Client: The site on anaerobic sulfite reductase subunit B, from Planctomycetota, is a hydrophobic patch bordered by arginines and acidic residues. How does a binder cover the greasy part while satisfying the charges around it?

The target sequence is: MSEPAYRNPWHTQAAVVTAIRAETPGVATFELAWVDAKSKPRVPAKPGQFNMLYMPGVGETAISLSGDALHSDLLLHTIRKVGNVTGAMFRLSVGATLGVRGPFGSAWPIDECVGADLVLVCGGIGLAPMRSLVNQLIRRRSEFGEVHLLIGARTPRDLLYRNEYSRWKAGGINVQTTVDRAESTWTGNIGVVTLLLERLNRFKPAGASLMTCGPEVMMMYTIQMAISRGFERRRMWVSLERNMNCAVGTCGHCQFGPHFVCKDGPVLRFDLIEALLEVKDL

The starting design, a 94-residue minibinder, is: MSDEEKLEKDIREIYEEKLKESEENPEDNSYLKEKFKFKNVKGILLIEYDDDYFFLLALMKNKKGKKIKGYYISDEESLKKTIKKIIKVVKEFS

Modelled complex:
Amino acid sequence: MSEPAYRNPWHTQAAVVTAIRAETPGVATFELAWVDAKSKPRVPAKPGQFNMLYMPGVGETAISLSGDALHSDLLLHTIRKVGNVTGAMFRLSVGATLGVRGPFGSAWPIDECVGADLVLVCGGIGLAPMRSLVNQLIRRRSEFGEVHLLIGARTPRDLLYRNEYSRWKAGGINVQTTVDRAESTWTGNIGVVTLLLERLNRFKPAGASLMTCGPEVMMMYTIQMAISRGFERRRMWVSLERNMNCAVGTCGHCQFGPHFVCKDGPVLRFDLIEALLEVKDL
Amino acid sequence: MSDEEKLEKDIREIYEEKLKESEENPEDNSYLKEKFKFKNVKGILLIEYDDDYFFLLALMKNKKGKKIKGYYISDEESLKKTIKKIIKVVKEFS
Repeated sequence: MSEPAYRNPWHTQAAVVTAIRAETPGVATFELAWVDAKSKPRVPAKPGQFNMLYMPGVGETAISLSGDALHSDLLLHTIRKVGNVTGAMFRLSVGATLGVRGPFGSAWPIDECVGADLVLVCGGIGLAPMRSLVNQLIRRRSEFGEVHLLIGARTPRDLLYRNEYSRWKAGGINVQTTVDRAESTWTGNIGVVTLLLERLNRFKPAGASLMTCGPEVMMMYTIQMAISRGFERRRMWVSLERNMNCAVGTCGHCQFGPHFVCKDGPVLRFDLIEALLEVKDL
Repeated sequence: MSDEEKLEKDIREIYEEKLKESEENPEDNSYLKEKFKFKNVKGILLIEYDDDYFFLLALMKNKKGKKIKGYYISDEESLKKTIKKIIKVVKEFS
């Protein structure tokens, strides 16, 4: 009997680009398939985890999974063009290969939230790691109370995954959007995403869970507003996206203050990191 | 210079500095943090670039309590509106 297979976390596996879908300006979803089907991890990636995507001769970067690894062999990564590694990825064509290591990091705590109302607050590219979670919540819809998804973007053109919102709503997700600025033809909400949180009725804040992913200062504002409305610190989770494109080419060594995000996060419970966000006292 | 003019200058300087940093280091998603004082209100202004916009968080404190407000800044018009909103909130909180 052979020993259980495990993967050296530094060993990359080849994947081929099977599709590239433009999402918003400077953002695209890359569909990847393992070149060798045996490269698929034994334990599927969970929502909130990331892979390290490696571009030979350029480097590697941590990118959240945006797909459903439990029900598909395809790897979906929604990527913002922001630096050398992601720039090189945006020059790839379908049929090109790249290296993949993972999955790494902590996951959104879906099982801990069974029976609870959920509030998901996303800004910008932060909707990408939430997409995997939303799909799982829909599959397990009856296990949860109300599920609210609050999405912020700069303009309507910048709203990620707009063509999926109707499906998410039909799946029982209360989806709301807001944009900072829009042309006069826009009839939706205008303002910061946390205004949507402020406008939610306080149905059961003490027992509800909140998850947020987006700009760090937006997440700090989200958390502080949630505390003021009665959400418990131990039921709030943030995803820290400071691991992008460090150009050092090492797995999971993206520094965020004194901690490694790849080891302890990216998904962290707020009560455990409150001091690190430097907003506790003025 | 009045307290209002100083606060406006501070917010604009933070924005201009972060804009320069994002142009020079587009891969850096850190934020700037500046303290301010307006009469009996103390605060911190945090600004972070994400994608095509800046998020500004104003954290404020006086003897009565704390107040926190967030704003998106994506262009000169939204910057001007944000400055006016922050000044109004700070005056009312004073």

Consultant: It lays a sheet across the patch and reaches the border mostly with polar side chains. All structures and binding changes here are computed predictions, not measurements.

Client: The first candidate has P26F, D50S, D52N and L57F. On the target, binder Pro26 grazes Val82, Asp50 and Asp52 form salt bridges with Arg80 and Arg154, and Leu57 rests on Val217, Met220 and Tyr221. Should it bind worse than the start?

Consultant: Yes, it is predicted to bind worse, with no reliable placement on the target. Removing two negative charges near arginines could be responsible, as could crowding the patch with phenylalanine.

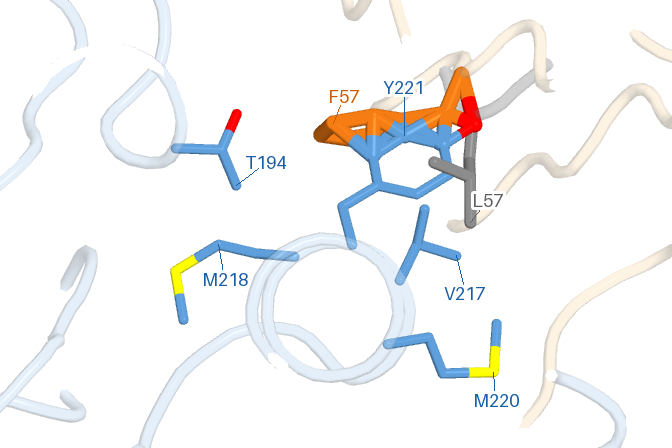
Binder L57F near target Val217, Met220 and Tyr221, with the old side chain gray, the new one orange and target residues blue. Each close-up shows one of several predicted models, with close polar atoms joined by dashes; the text follows the consensus of the predictions, so the two can differ.

Client: Binder Asp51 lies against target Arg80, and Gly70 just reaches target Val192 and Tyr221. Do D51Q and G70W gain affinity?

Consultant: No, predicted affinity falls, and the binding geometry is uncertain. Tryptophan may not fit where glycine sat, though the lost charge could also matter.

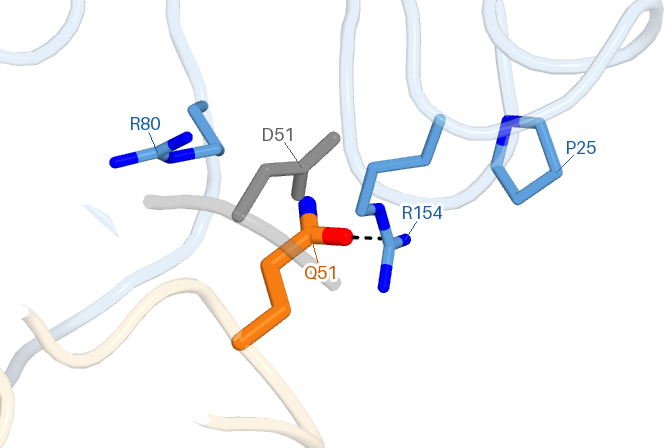
Binder D51Q beside target Arg80 and Arg154.

Client: Binder Glu27 touches target Val82 and Gly83 and hydrogen-bonds to the Asn84 backbone, while Leu59 contacts target Val279 and Leu282. Should I prioritize E27I with L59R?

Consultant: No, deprioritize it; modelled binding falls. No dependable complex emerges, perhaps because isoleucine cannot make that hydrogen bond and arginine brings charge to a nonpolar contact.

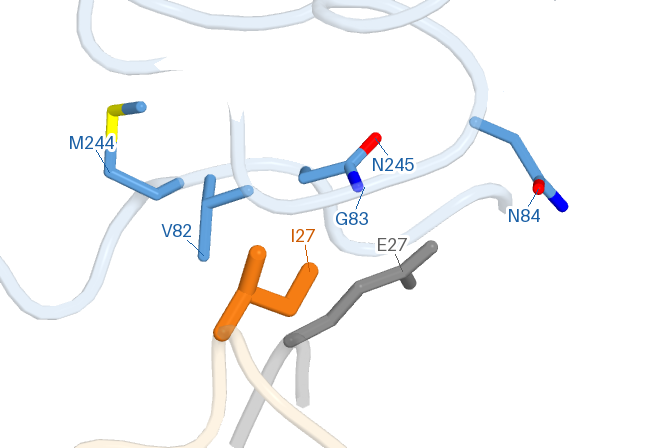
Binder E27I, overlaid on the earlier pose, near target Val82, Gly83 and Asn84.

Client: Binder Asp50 pairs with target Arg80 and touches Pro215, while Lys69 brushes target Tyr221. Should D50Q with K69D bind worse than the best design so far?

Consultant: Yes, weaker binding is expected. The new contacts are uncertain, but neutral glutamine cannot keep the salt bridge, which may contribute.

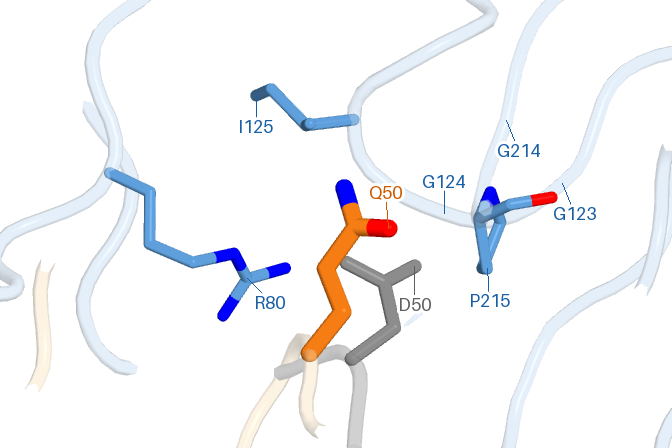
Binder D50Q near target Arg80 and Pro215.

Client: Take E48I, Y53D, Y71F and D75E. Binder Glu48 hydrogen-bonds to the target backbone at Glu216 and Val217. Tyr53 leans on target Arg154, Tyr71 grazes target Val192, and Asp75 pairs with target Arg181. Does affinity improve?

Consultant: No, computed affinity drops, without a trustworthy pose. One suspect is the loss of the Glu48 carboxylate, since isoleucine cannot accept hydrogen bonds from backbone amides through its side chain.

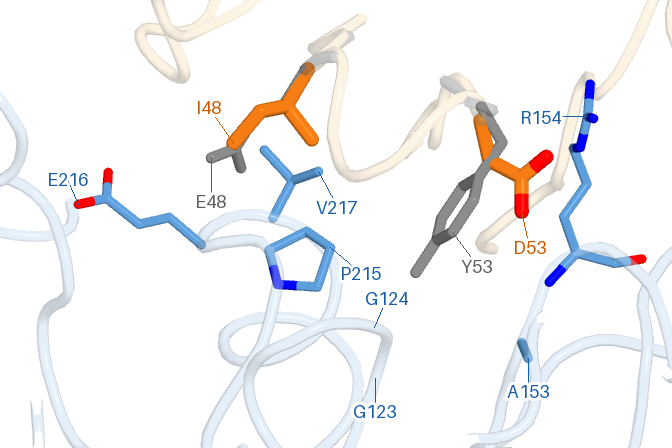
Binder E48I and Y53D, overlaid on the earlier pose, near target Arg154, Glu216 and Val217.

Client: Binder Pro26 hardly meets target Val82, while Phe55 covers target Val217 and Met218. Does P26A with F55L deserve priority?

Consultant: No, predicted binding declines, and the binder has no clear placement. Leucine may cover the patch less fully than a ring, or alanine may loosen the loop.

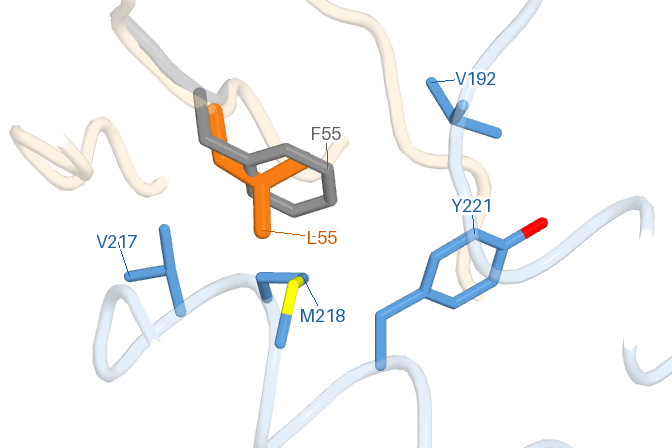
Binder F55L, overlaid on the earlier pose, near target Val217, Met218 and Tyr221.

Client: Binder Ile44 touches target Leu282, and Leu46 sits on target Val217 and Met220. Should I44M with L46W bind worse than the best design so far?

Consultant: No, it is predicted to bind about the same. Trp46 keeps both contacts and reaches Leu282, which Met44 no longer holds, so the changes may offset each other. Binder Glu48 adds a hydrogen bond to the target's Met218 backbone, while Asp52 loses its packing against target Arg154. The starting design remains the reference.

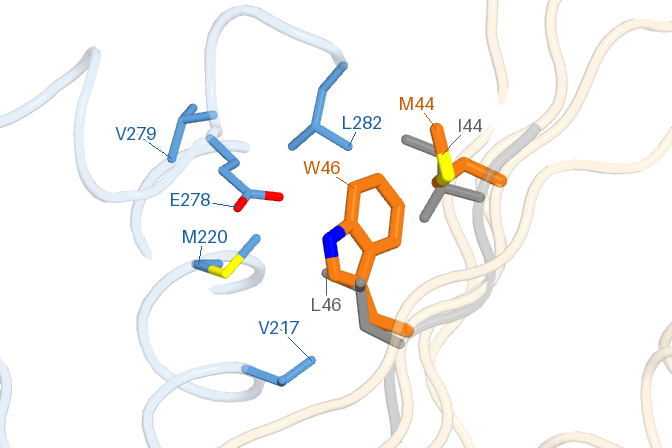
Binder L46W and I44M near target Val217, Met220 and Leu282.

Client: Consider Y53F, K69Y, Y72F and D75I. Binder Tyr53, Lys69 and Asp75 meet target Arg154, Tyr221 and Arg181, respectively. Tyr72 lies against target Asp180, Gly191 and Val192 and hydrogen-bonds to the Val193 backbone. Is this a gain in affinity?

Consultant: No, modelled affinity decreases, leaving the contacts unresolved. Removing hydroxyls and a carboxylate may suit this polar border poorly, but no substitution can be singled out.

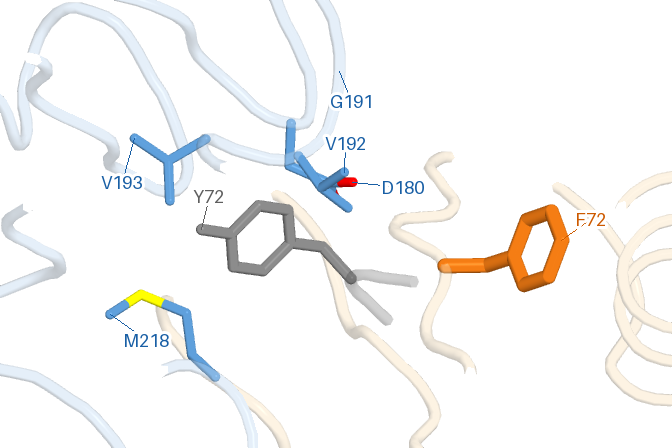
Binder Y72F, overlaid on the earlier pose, near target Asp180, Val192 and Val193.

Client: Binder Glu27 hydrogen-bonds to target Asn84, whereas Ser78 has no lasting target contact. Should I favor E27P with S78I?

Consultant: No, expected binding falls, with no convincing pose. Proline gives up that hydrogen bond, as isoleucine does, and may also distort the loop. An effect of S78I on the binder's helix remains possible.

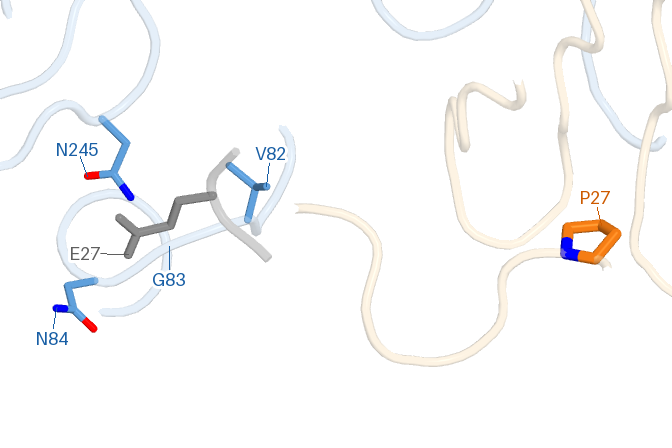
Binder E27P, overlaid on the earlier pose, near target Val82, Gly83 and Asn84.

Client: This candidate has L46N, D50E, I68Q and D75A. Binder Leu46 covers target Val217 and Met220, Ile68 contacts target Tyr221 and Gln224, and the aspartates pair with target Arg80 and Arg181. Should it bind worse?

Consultant: Yes, the prediction is worse, and the arrangement is unclear. D50E keeps the charge but lengthens its reach, while the two new amides may be poor partners for a largely nonpolar surface.

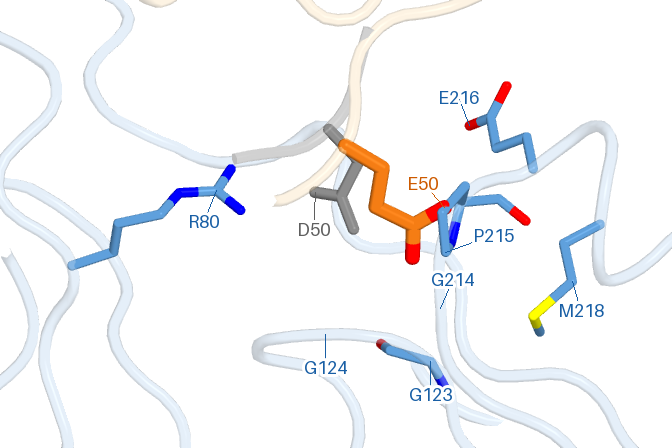
Binder D50E, overlaid on the earlier pose, near target Arg80 and Pro215.

Client: What about Y31H, E48S, D51E and Y71F? Binder Tyr31 rests on target Val217 and Met220, Glu48 holds the target backbone, Asp51 touches target Arg80, and Tyr71 skims target Val192. Does affinity rise?

Consultant: No, it is predicted to fall, and no pose is reliable. Serine is probably too short to replace glutamate's hydrogen bonds, and histidine offers less hydrophobic surface than tyrosine.

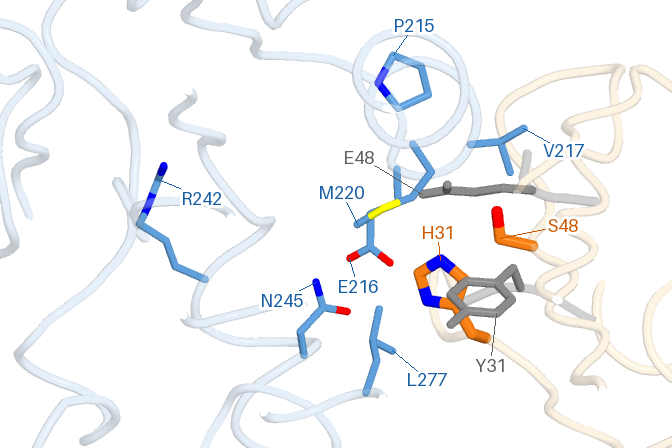
Binder Y31H and E48S near target Glu216, Val217 and Met220.

Client: Binder Lys33 and Asp52 form salt bridges with target Glu278 and Arg154. Lys69 brushes target Tyr221, and Glu77 has no stable target partner. Should I prioritize K33E, D52N, K69D and E77N together?

Consultant: No, computed binding weakens. Without a dependable complex the cause is uncertain, though K33E could turn attraction to Glu278 into repulsion.

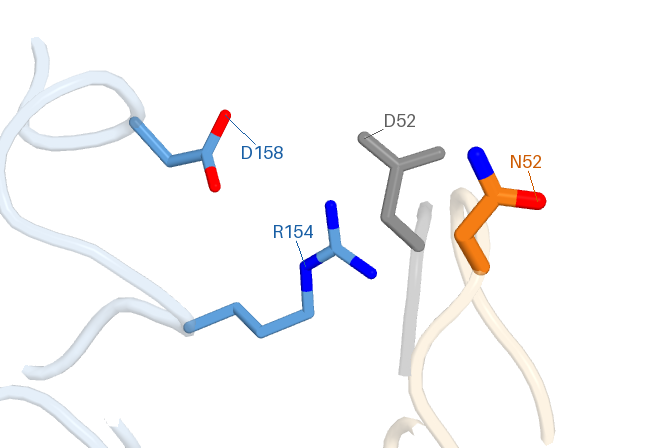
Binder D52N, overlaid on the earlier pose, near target Arg154 and Asp158.

Client: Take E27A, E48Y, D51I and E77L. Binder Glu27 and Glu48 both hydrogen-bond to the target backbone, Asp51 meets target Arg80, and Glu77 makes no regular contact. Should this bind worse than the best design so far?

Consultant: Yes, it is predicted to, with no settled placement. The loss of both backbone-binding carboxylates is a plausible cause, and tyrosine may be too bulky at position 48.

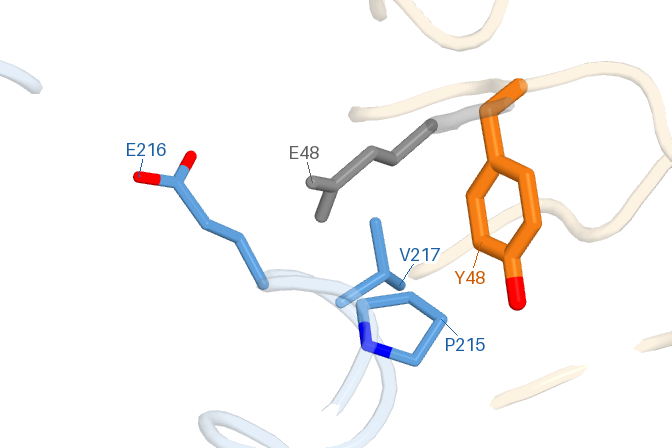
Binder E48Y beside target Pro215, Glu216 and Val217.

Client: Binder Lys66 forms a salt bridge with target Asp281, and Ile68 lies on target Tyr221 and Gln224. Are K66L and I68P a gain-of-affinity pair?

Consultant: Yes, predicted affinity improves greatly, and this becomes the best design so far. Pro68 keeps both contacts and adds target Met225, while Leu66 lightly touches target Gln224 and Leu282. Binder Glu48 gains a hydrogen bond to the target's Met218 backbone. Meanwhile, binder Leu46 loses target Met220, and Asp52 loses its packing and salt bridge with target Arg154.

Proline may shape the strand to sit better against the target helix, but neither substitution is tested alone. The extra hydrogen bond hardly explains so large a gain, since it also appears with I44M and L46W.

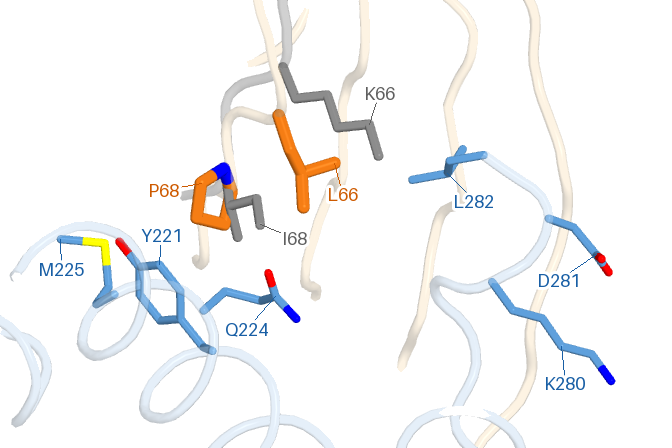
Binder I68P and K66L near target Tyr221, Gln224, Met225 and Asp281.

Client: With those carried forward, binder Ile44 touches target Leu282, and Glu48 hydrogen-bonds to the backbone of target Glu216, Val217 and Met218. Should I prioritize adding I44L and E48Q?

Consultant: No, predicted binding falls sharply, and no credible pose remains. A carboxylate suits the exposed backbone amides at the start of a helix, whereas glutamine lacks the charge and one accepting oxygen. That makes E48Q the likelier cause, although I44L accompanies it.

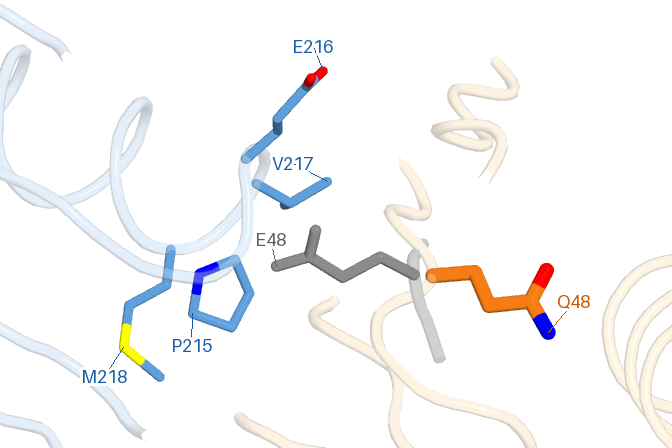
Binder E48Q, overlaid on the earlier pose, near target Glu216, Val217 and Met218.

Client: Consider E34R, K39G, Y53R and S74E. In the best design so far, Tyr53 lies against target Arg154 and Arg181, while binder Glu34, Lys39 and Ser74 have no persistent target contact. Should this candidate bind worse?

Consultant: No, it is predicted to bind better, and all four are kept. Arg53 forms a salt bridge with target Asp180, and Glu74 pairs with target Arg154 and Arg181. This network probably outweighs the repulsion from Arg53 lying against Arg154. Arg34 and Gly39 still make no consistent contact, though indirect effects cannot be excluded.

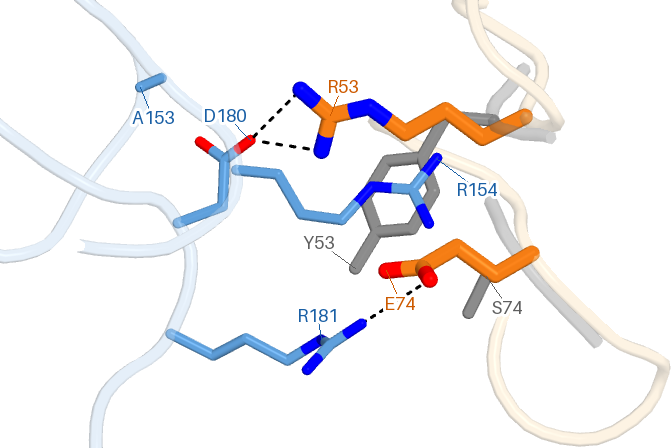
Binder Y53R and S74E near target Arg154, Asp180 and Arg181.

Client: Which design is best overall?

Consultant: The one carrying E34R, K39G, Y53R, K66L, I68P and S74E. It is predicted to bind far better than the start, with a confidently modelled interface.

Its sequence is: MSDEEKLEKDIREIYEEKLKESEENPEDNSYLKRKFKFGNVKGILLIEYDDDRFFLLALMKNKKGLKPKGYYIEDEESLKKTIKKIIKVVKEFS

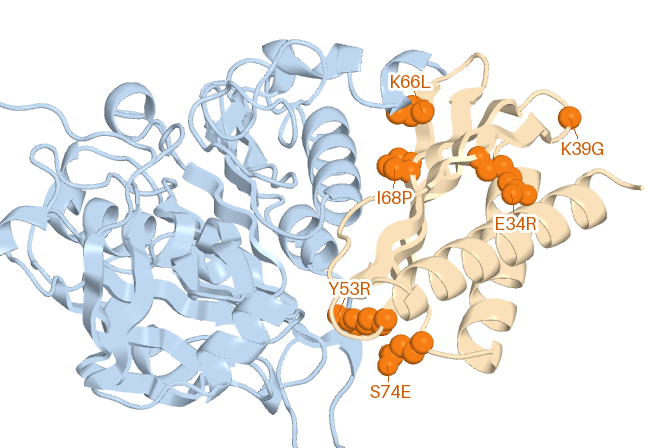
The final complex, with the target pale blue, the binder pale orange and side chains that differ from the start as orange spheres.

Client: So what does this target want from a binder?

Consultant: The predictions favor glutamate at binder position 48, facing the target backbone from Glu216 to Met218. Every candidate replacing it fares worse, though always alongside other substitutions. Around it, they favor aromatic or aliphatic side chains at 31, 46, 55 and 57 over target Val217, Met218, Met220 and Tyr221. Binder Leu66 and Pro68 together extend that cover to target Gln224, while Ile44 and Leu59 meet target Leu282 and Val279.

At the border, they favor complementary charges: binder Asp50 with target Arg80, Lys33 with target Glu278, Arg53 with target Asp180, and Glu74 with target Arg154 and Arg181. Binder Glu27 and Tyr72 also stay, touching target Val82 and Val192. Some salt bridges appear expendable, as those of binder Lys66 and Asp52 suggest. The predictions argue against neutralizing Glu48, putting polar groups on the hydrophobic patch, and reversing a matched charge.